A nanobody against a ribosomal L7/L12-like protein from Ornithinimicrobium

The most distinctive residue of the site was a lysine on one of the target's helices, which the starting nanobody's CDR3 met with a salt bridge, backbone hydrogen bonds and nonpolar packing. The target was a ribosomal L7/L12-like protein from Ornithinimicrobium, possibly a single domain of it. All structures and outcomes here were computed, and none was measured in an experiment.

Target sequence: MGLFGNDDQIRSLTRQVTDLKAQVQRLTAVVELLAREQGVSTAALAAVAPAEEPWVDEARRMKAETGPIAAIKLVRERTGMGLREAKEAVDRL

Starting nanobody: QVQLVESGGGLVQAGGSLRLSCTASGRTSSIDVMAWFRQAPGKERDRVSAILIEFDLIWYHDSVKGRFTISRDNAKNTVYLQMNSLKPEDTAVYYCAADNLSPTGSVYTYDYWGQGTQVTVSS

The two are predicted to dock like this:
């Protein structure tokens, strides 16, 4: 039994994730508004600010070149995801 | 702590068929993937097929797709490679491999390997 209960840690982390998601959504909306006002296209914005984590392009390439199982292994190695999560991530690539 | 034993190799005429078996023993509950590799004389080891066991996700190298079929008997901890329409180019030592897809493992290697079984396809 640790110093803190798992429920308290999970609740605190869940609140932090929720707050971070809201902050990201707000910042994303502000960036899109400013880009529209400056005449920056969605394509130009995507080219300057990567929309994906660094491992995603690497995993997509691995899936195409070596197969989805190798890509799943790569995703787990890069991120620490569970097997099911990594498989689902690779499915969407 | 995992041992893999291949069987079913041999000599066969072009156009023929063989079925390879690989039986895993030891701490097999840690195995997430089983795969077949092959190595022809003077060549690097090539991937042939793999199965991610929990989801029955199967992959084949393009050179064998449509001719080879990987399958598994969960009760026997055994994977099979049914090889049909064999060509002389399929001549190689075939290896069974297994891996646990651990986040701390190498992305380029499998944890466990069998001793290999020779497949020779004559013209």

Residues are numbered sequentially along each chain, without an antibody numbering scheme. The lysine was target Lys73, and its salt-bridge partner was binder Asp99. CDR3 also reached target Leu74, Arg76 and Glu77. CDR2 lay across target Thr66 to Ile69 and extended to Leu83, Arg84 and Lys87, while CDR1 touched Ile69 and Leu83. Every edit was made in the binder, and each variant was compared with the running best, initially the starting nanobody.

1. The first variant changed tryptophan 59 to leucine, asparagine 100 to glycine and proline 103 to glutamate. In CDR2, Trp59 had covered target Thr66, Gly67 and Pro68. In CDR3, Asn100 had grazed target Arg76 and Pro103 had rested against it. With these edits, the binder was predicted to hold the target far less firmly, and they were dropped. No reliable pose emerged. Losing the broad ring or loosening CDR3 could each have been responsible.

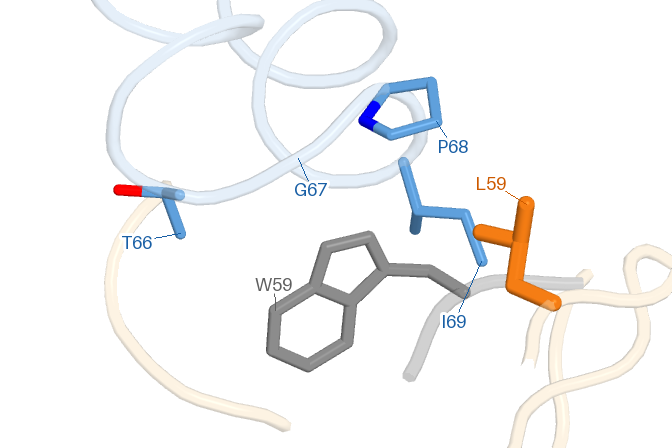
Tryptophan 59 to leucine beside target Thr66, Gly67, Pro68 and Ile69, with the old side chain gray, the new one orange and target residues blue. Only one of the repeated predictions is pictured each time, with dashes for its possible hydrogen bonds; the text goes by what most predictions agree on, which may be fewer bonds.

2. Isoleucine 58 to threonine was paired with glycine 105 to serine. Ile58, in CDR2, had made no lasting target contact, and Gly105, in CDR3, had only brushed target Glu77. The modelled complex stayed about as strong as before, and neither edit was kept. Thr58 also stayed clear of the target, Ser105 lightly touched target Lys73 and Glu77, and binder Trp59 lost contact with target Pro68. Both edits were probably too peripheral to matter much.

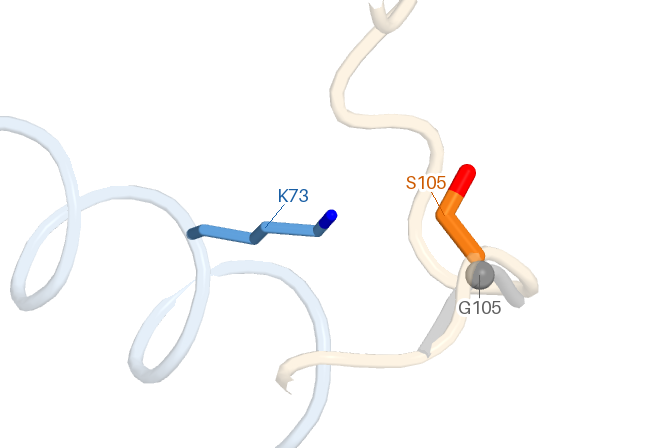
Glycine 105 to serine near target Lys73.

3. This variant changed asparagine 100 to threonine, threonine 104 to glycine and glycine 105 to serine, all in CDR3. Asn100 had skimmed target Arg76 and Gly105 target Glu77, while Thr104 had no regular partner. All told, the variant was predicted to bind about as well as the start, which remained the running best. The new residues made only glancing contacts with the same helix. Binder Trp59 lost its packing on target Thr66, Gly67 and Pro68, and the contacts did not explain why that cost so little.

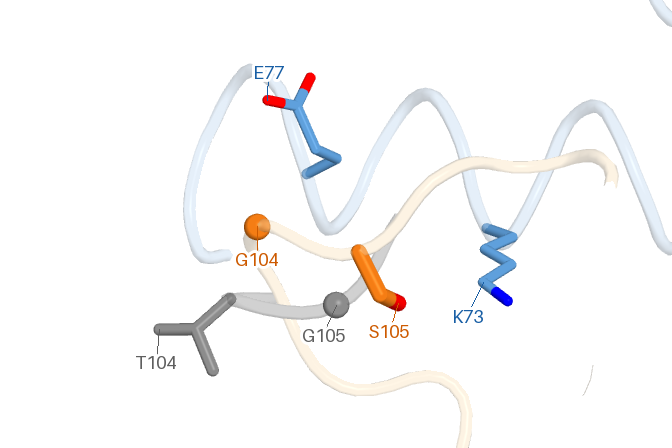
Glycine 105 to serine and threonine 104 to glycine, with target Lys73 and Glu77.

4. Glycine 105 to serine came next with serine 106 to threonine. Gly105 had lain at the edge of target Glu77, and the backbone of Ser106 had hydrogen-bonded to target Lys73. With these edits, the binder was expected to hold the target about as firmly, and they were not adopted. Thr106 kept the bond, as one would expect when it comes from the backbone. Ser105 again grazed target Lys73 and Glu77, and binder Pro103 gained contact with target Gly80.

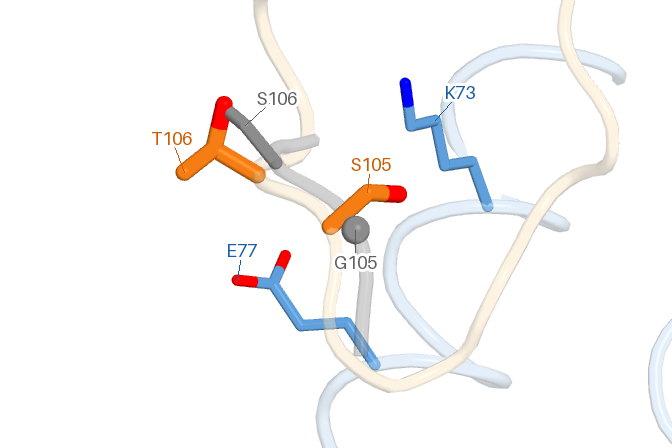
Serine 106 to threonine and glycine 105 to serine, with target Lys73 and Glu77.

5. The edits were leucine 52 to lysine, phenylalanine 55 to isoleucine and aspartate 99 to asparagine. In CDR2, Leu52 had sat against target Ile69 and Leu83, and Phe55 against target Leu83, Arg84 and Lys87. Asp99 had formed the salt bridge to target Lys73. Owing to these edits, the predicted complex weakened greatly, and the variant was discarded. It could not be placed with confidence. It put a charge at a hydrophobic contact, removed an aromatic ring and neutralized the lysine's partner, any of which might have sufficed.

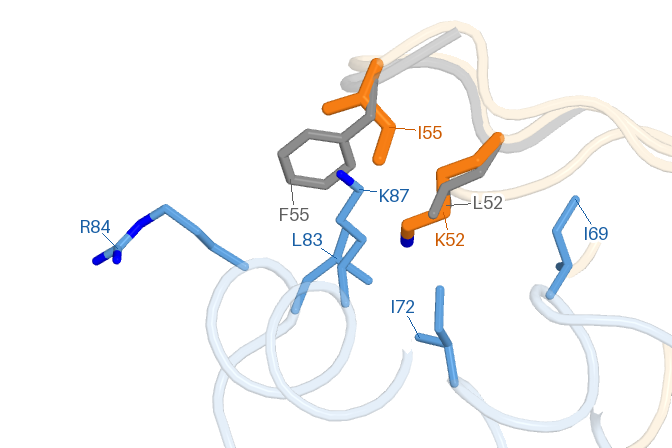
Leucine 52 to lysine and phenylalanine 55 to isoleucine, laid onto the earlier design's pose, with target Ile69, Ile72, Leu83, Arg84 and Lys87.

6. Glycine 105 to serine was combined with valine 107 to leucine. Gly105 had only grazed target Glu77, whereas Val107, also in CDR3, had leaned on target Leu74 and Glu77. All told, the variant was predicted to bind more strongly, and it became the running best. Leu107 packed against target Lys73 and Leu74, while Ser105 remained marginal. Because the serine had appeared in earlier neutral variants, the leucine was the likelier contributor, perhaps by reaching the nonpolar stem of the lysine, although it was not tested alone.

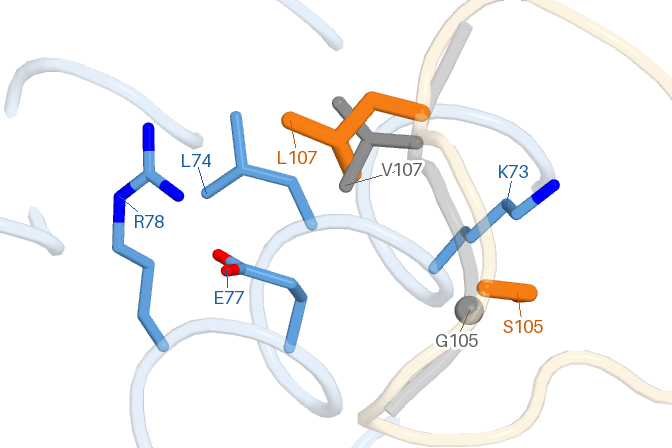
Valine 107 to leucine and glycine 105 to serine, with target Lys73, Leu74, Glu77 and Arg78.

7. The sole edit was serine 106 to aspartate, at the residue whose backbone had bonded to target Lys73. With it, the modelled binder held the target more firmly, and the edit was carried forward. Asp106 made the same backbone bond and no new contact, so the contacts did not explain the gain. Longer-range attraction to the site's lysines and arginines was one possibility, consistent with uncharged threonine having brought no benefit here.

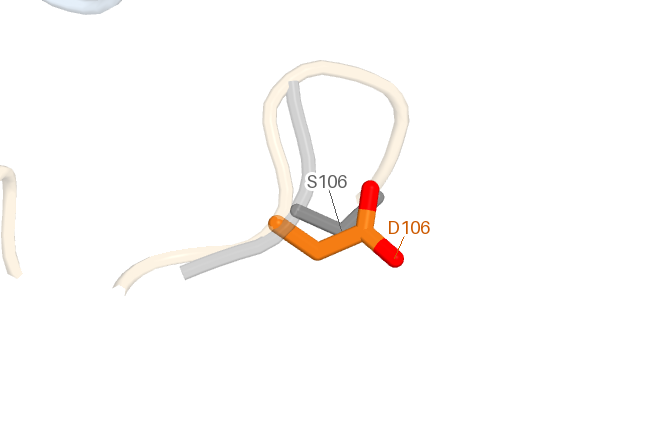
Serine 106 to aspartate, with the old binder laid onto the new pose and no target residue near enough to be drawn.

8. Aspartate 32 to asparagine, in CDR1, accompanied phenylalanine 55 to isoleucine. Both old residues had touched target Leu83, and Phe55 had also lain along target Arg84 and Lys87. Owing to the pair, the computed complex weakened sharply, and the running best stood. No dependable pose was found. Suspicion fell on the lost ring, since a flat aromatic face suits the long stems of arginine and lysine, but the edits were not separated.

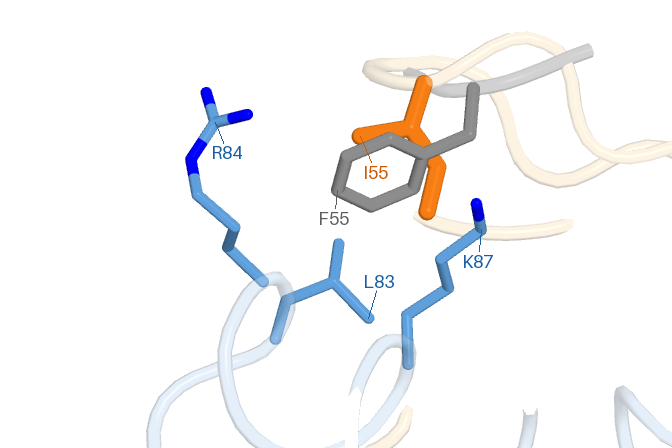
Phenylalanine 55 to isoleucine beside target Leu83, Arg84 and Lys87.

9. This variant changed phenylalanine 55 to glutamine, proline 103 to tyrosine and tyrosine 108 to tryptophan. Phe55 had covered target Leu83, Arg84 and Lys87. In CDR3, Pro103 had met target Arg76 and Gly80, and Tyr108 had just reached target Met62. All told, the variant was predicted to bind far more weakly and was set aside. Its placement was uncertain. Polar glutamine may have covered the leucine poorly, or the bulkier CDR3 residues may not have fitted.

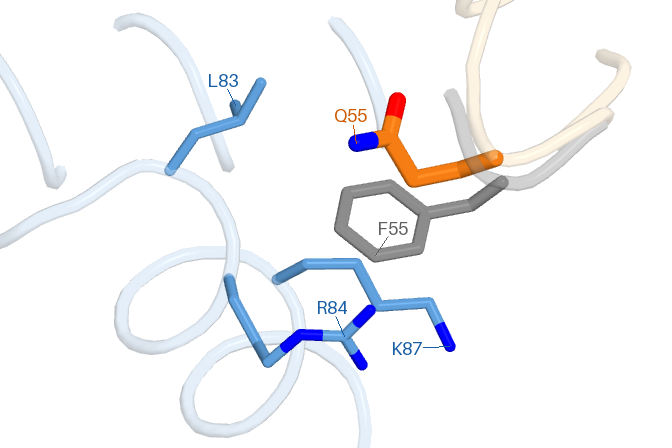
Phenylalanine 55 to glutamine, laid onto the earlier design's pose, with target Leu83, Arg84 and Lys87.

10. Tryptophan 59 to glutamine was tested alone. In the running best, Trp59 had packed on target Thr66, Gly67 and Pro68 and hydrogen-bonded to the Thr66 backbone. With this edit, the binder was predicted to hold the target less firmly, so tryptophan stayed. Gln59 bonded to the backbones of target Thr66 and Ile69 and touched Gly67, Pro68 and Ile69. Binder framework residue Arg47 traded its packing on target Thr66 for a bond to that residue's backbone. The added polar contacts apparently could not replace a broad ring over this turn.

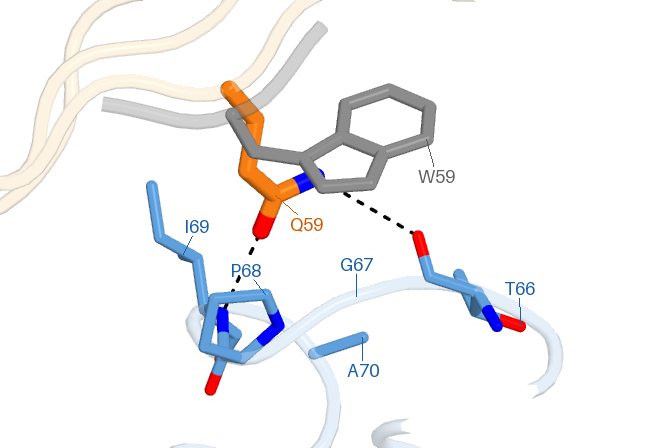
Tryptophan 59 to glutamine, with target Thr66, Gly67, Pro68, Ile69 and Ala70.

11. Serine 105 to lysine was also a single edit. Ser105 had made only faint contact with target Lys73 and Glu77. Owing to this edit, the predicted complex weakened drastically, and the serine was retained. The variant had no trustworthy pose. Since glycine and serine had both been accommodated, the long, positive side chain probably crowded the loop or was repelled by target Lys73.

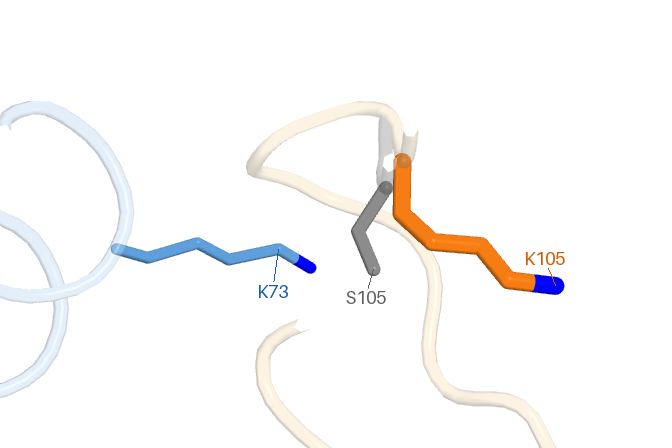
Serine 105 to lysine near target Lys73.

12. The edits were aspartate 32 to threonine, asparagine 100 to threonine and leucine 101 to phenylalanine. Asp32 had touched target Leu83, and Asn100 had no persistent contact by this stage. Leu101, in CDR3, had packed on target Lys73 and bonded through its backbone to target Arg76. All told, the variant was expected to bind more strongly, and it became the running best. Phe101 spanned target Lys73, Arg76 and Leu83, though without the backbone bond. Thr32 stayed on target Leu83, binder Glu54 joined it there, Thr100 remained unengaged, and binder Pro103 left target Arg76. The larger ring and the removal of a charge beside the leucine were both plausible causes.

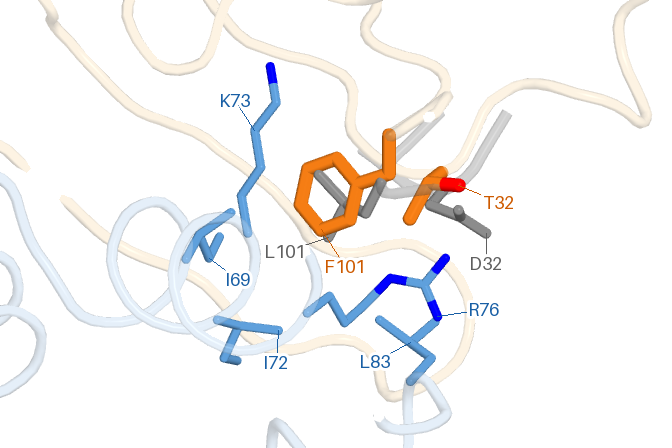
Leucine 101 to phenylalanine and aspartate 32 to threonine, with target Ile69, Ile72, Lys73, Arg76 and Leu83.

13. Proline 103 to leucine altered a residue that no longer had a consistent target contact. With it, the modelled binder held the target about as firmly, and the proline was kept. Leu103 only grazed target Arg76. The position seemed to lie at the rim, and proline's rigidity appeared dispensable in this design.

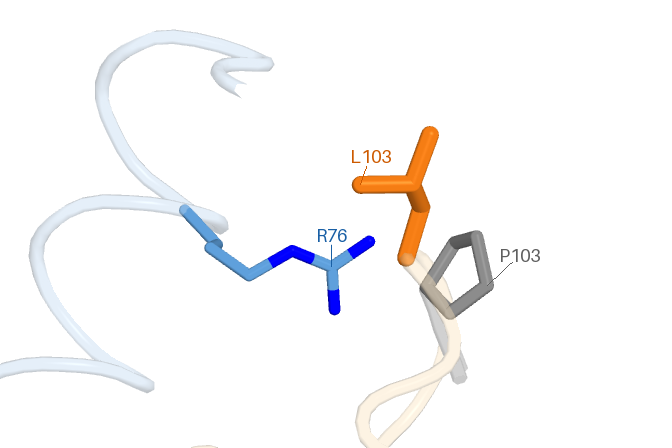
Proline 103 to leucine near target Arg76.

14. Phenylalanine 101 to glycine was paired with serine 105 to glycine. Phe101 had bridged target Lys73, Arg76 and Leu83, while Ser105 had brushed Lys73. Owing to these edits, the computed complex weakened severely, and both were rejected. No convincing pose remained. Glycine at 105 had been tolerated in the starting nanobody, so stripping the side chain from 101 was the likelier cause, possibly compounded by a more flexible loop.

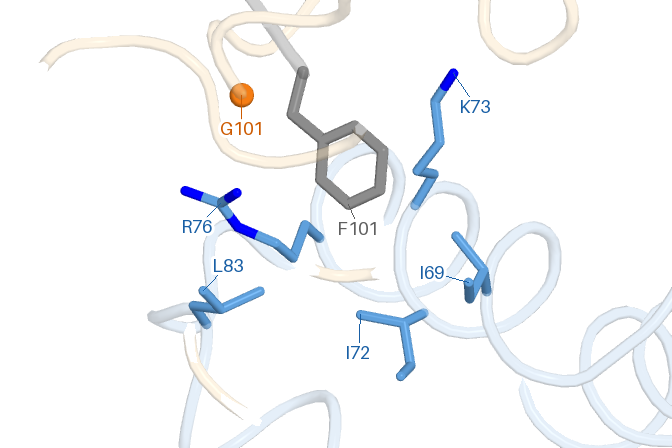
Phenylalanine 101 to glycine, with target Ile69, Ile72, Lys73, Arg76 and Leu83.

15. Isoleucine 51 to tyrosine, in CDR2, came with tyrosine 108 to leucine. Ile51 had skimmed target Ile69, and Tyr108 by now rested on target Met62. All told, the variant was predicted to bind more strongly, and both edits entered the running best. Each new residue kept its predecessor's contact, and the backbone of binder Thr104 gained a hydrogen bond to target Glu77. Leucine may have suited the methionine and let CDR3 settle, but neither edit could be credited alone.

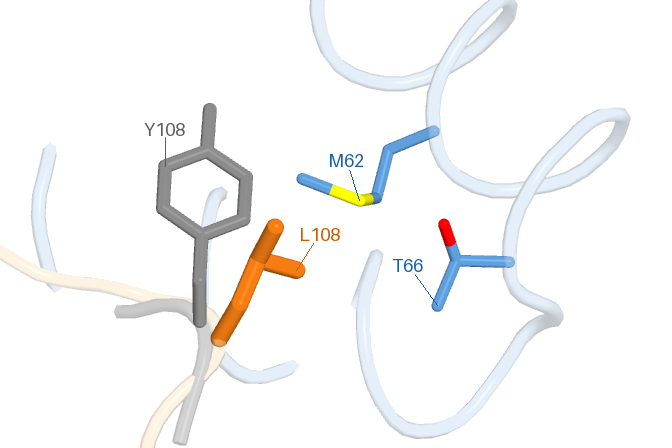
Tyrosine 108 to leucine, with target Met62 and Thr66.

16. This variant changed alanine 50 to isoleucine, phenylalanine 55 to tryptophan and leucine 107 to asparagine. Ala50, in CDR2, had lightly touched target Ile69, and Phe55 had covered target Leu83, Arg84 and Lys87. Leu107 had packed on target Lys73, Leu74 and Glu77, with its backbone bonded to Lys73. With these edits, the binder was predicted to hold the target far less firmly, and none was kept. The pose was unresolved. Extra bulk in CDR2 or a polar amide against target Leu74 could have been to blame.

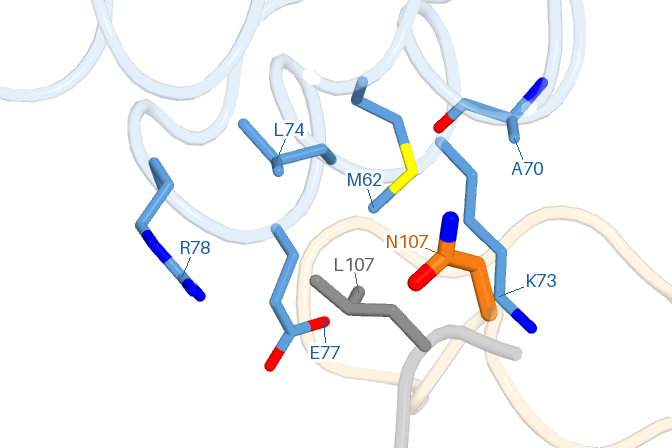
Leucine 107 to asparagine, laid onto the earlier design's pose, with target Met62, Ala70, Lys73, Leu74, Glu77 and Arg78.

The best design overall was variant 15, which had a confidently modelled interface and was predicted to bind far better than the start. It carried Thr32, Tyr51, Thr100, Phe101, Ser105, Asp106, Leu107 and Leu108.

Final nanobody: QVQLVESGGGLVQAGGSLRLSCTASGRTSSITVMAWFRQAPGKERDRVSAYLIEFDLIWYHDSVKGRFTISRDNAKNTVYLQMNSLKPEDTAVYYCAADTFSPTSDLLTYDYWGQGTQVTVSS

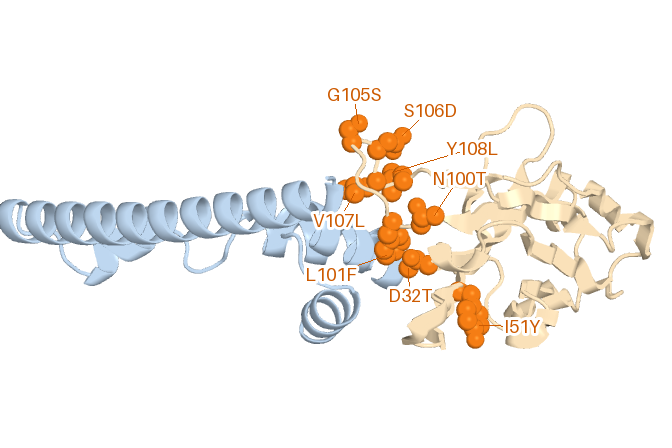
The whole final complex, with the target pale blue, the binder pale orange and the side chains that differ from the start as orange spheres.

The predictions favored a binder built around target Lys73, with binder Asp99 supplying the salt bridge and the backbones of Leu107 and Thr109 supplying hydrogen bonds. They favored hydrophobic side chains nearby: phenylalanine at binder 101 across target Ile72, Lys73, Arg76 and Leu83, leucine at 107 against target Leu74, and leucine at 108 on target Met62, though each arrived with other edits. Binder Val33, Leu52 and Leu57 covered target Ile69. Single edits supported aspartate at binder 106, a small residue at 105, and tryptophan at 59 over target Thr66 and Gly67.

The predictions argued most directly against lysine at binder 105 and glutamine at 59. Every variant that replaced binder Phe55, the ring over target Leu83, Arg84 and Lys87, also fared far worse, although always with other edits present. With the same caveat, the predictions disfavored glycine at binder 101, charged or polar residues at 52 and 107, and removing the charge at 99.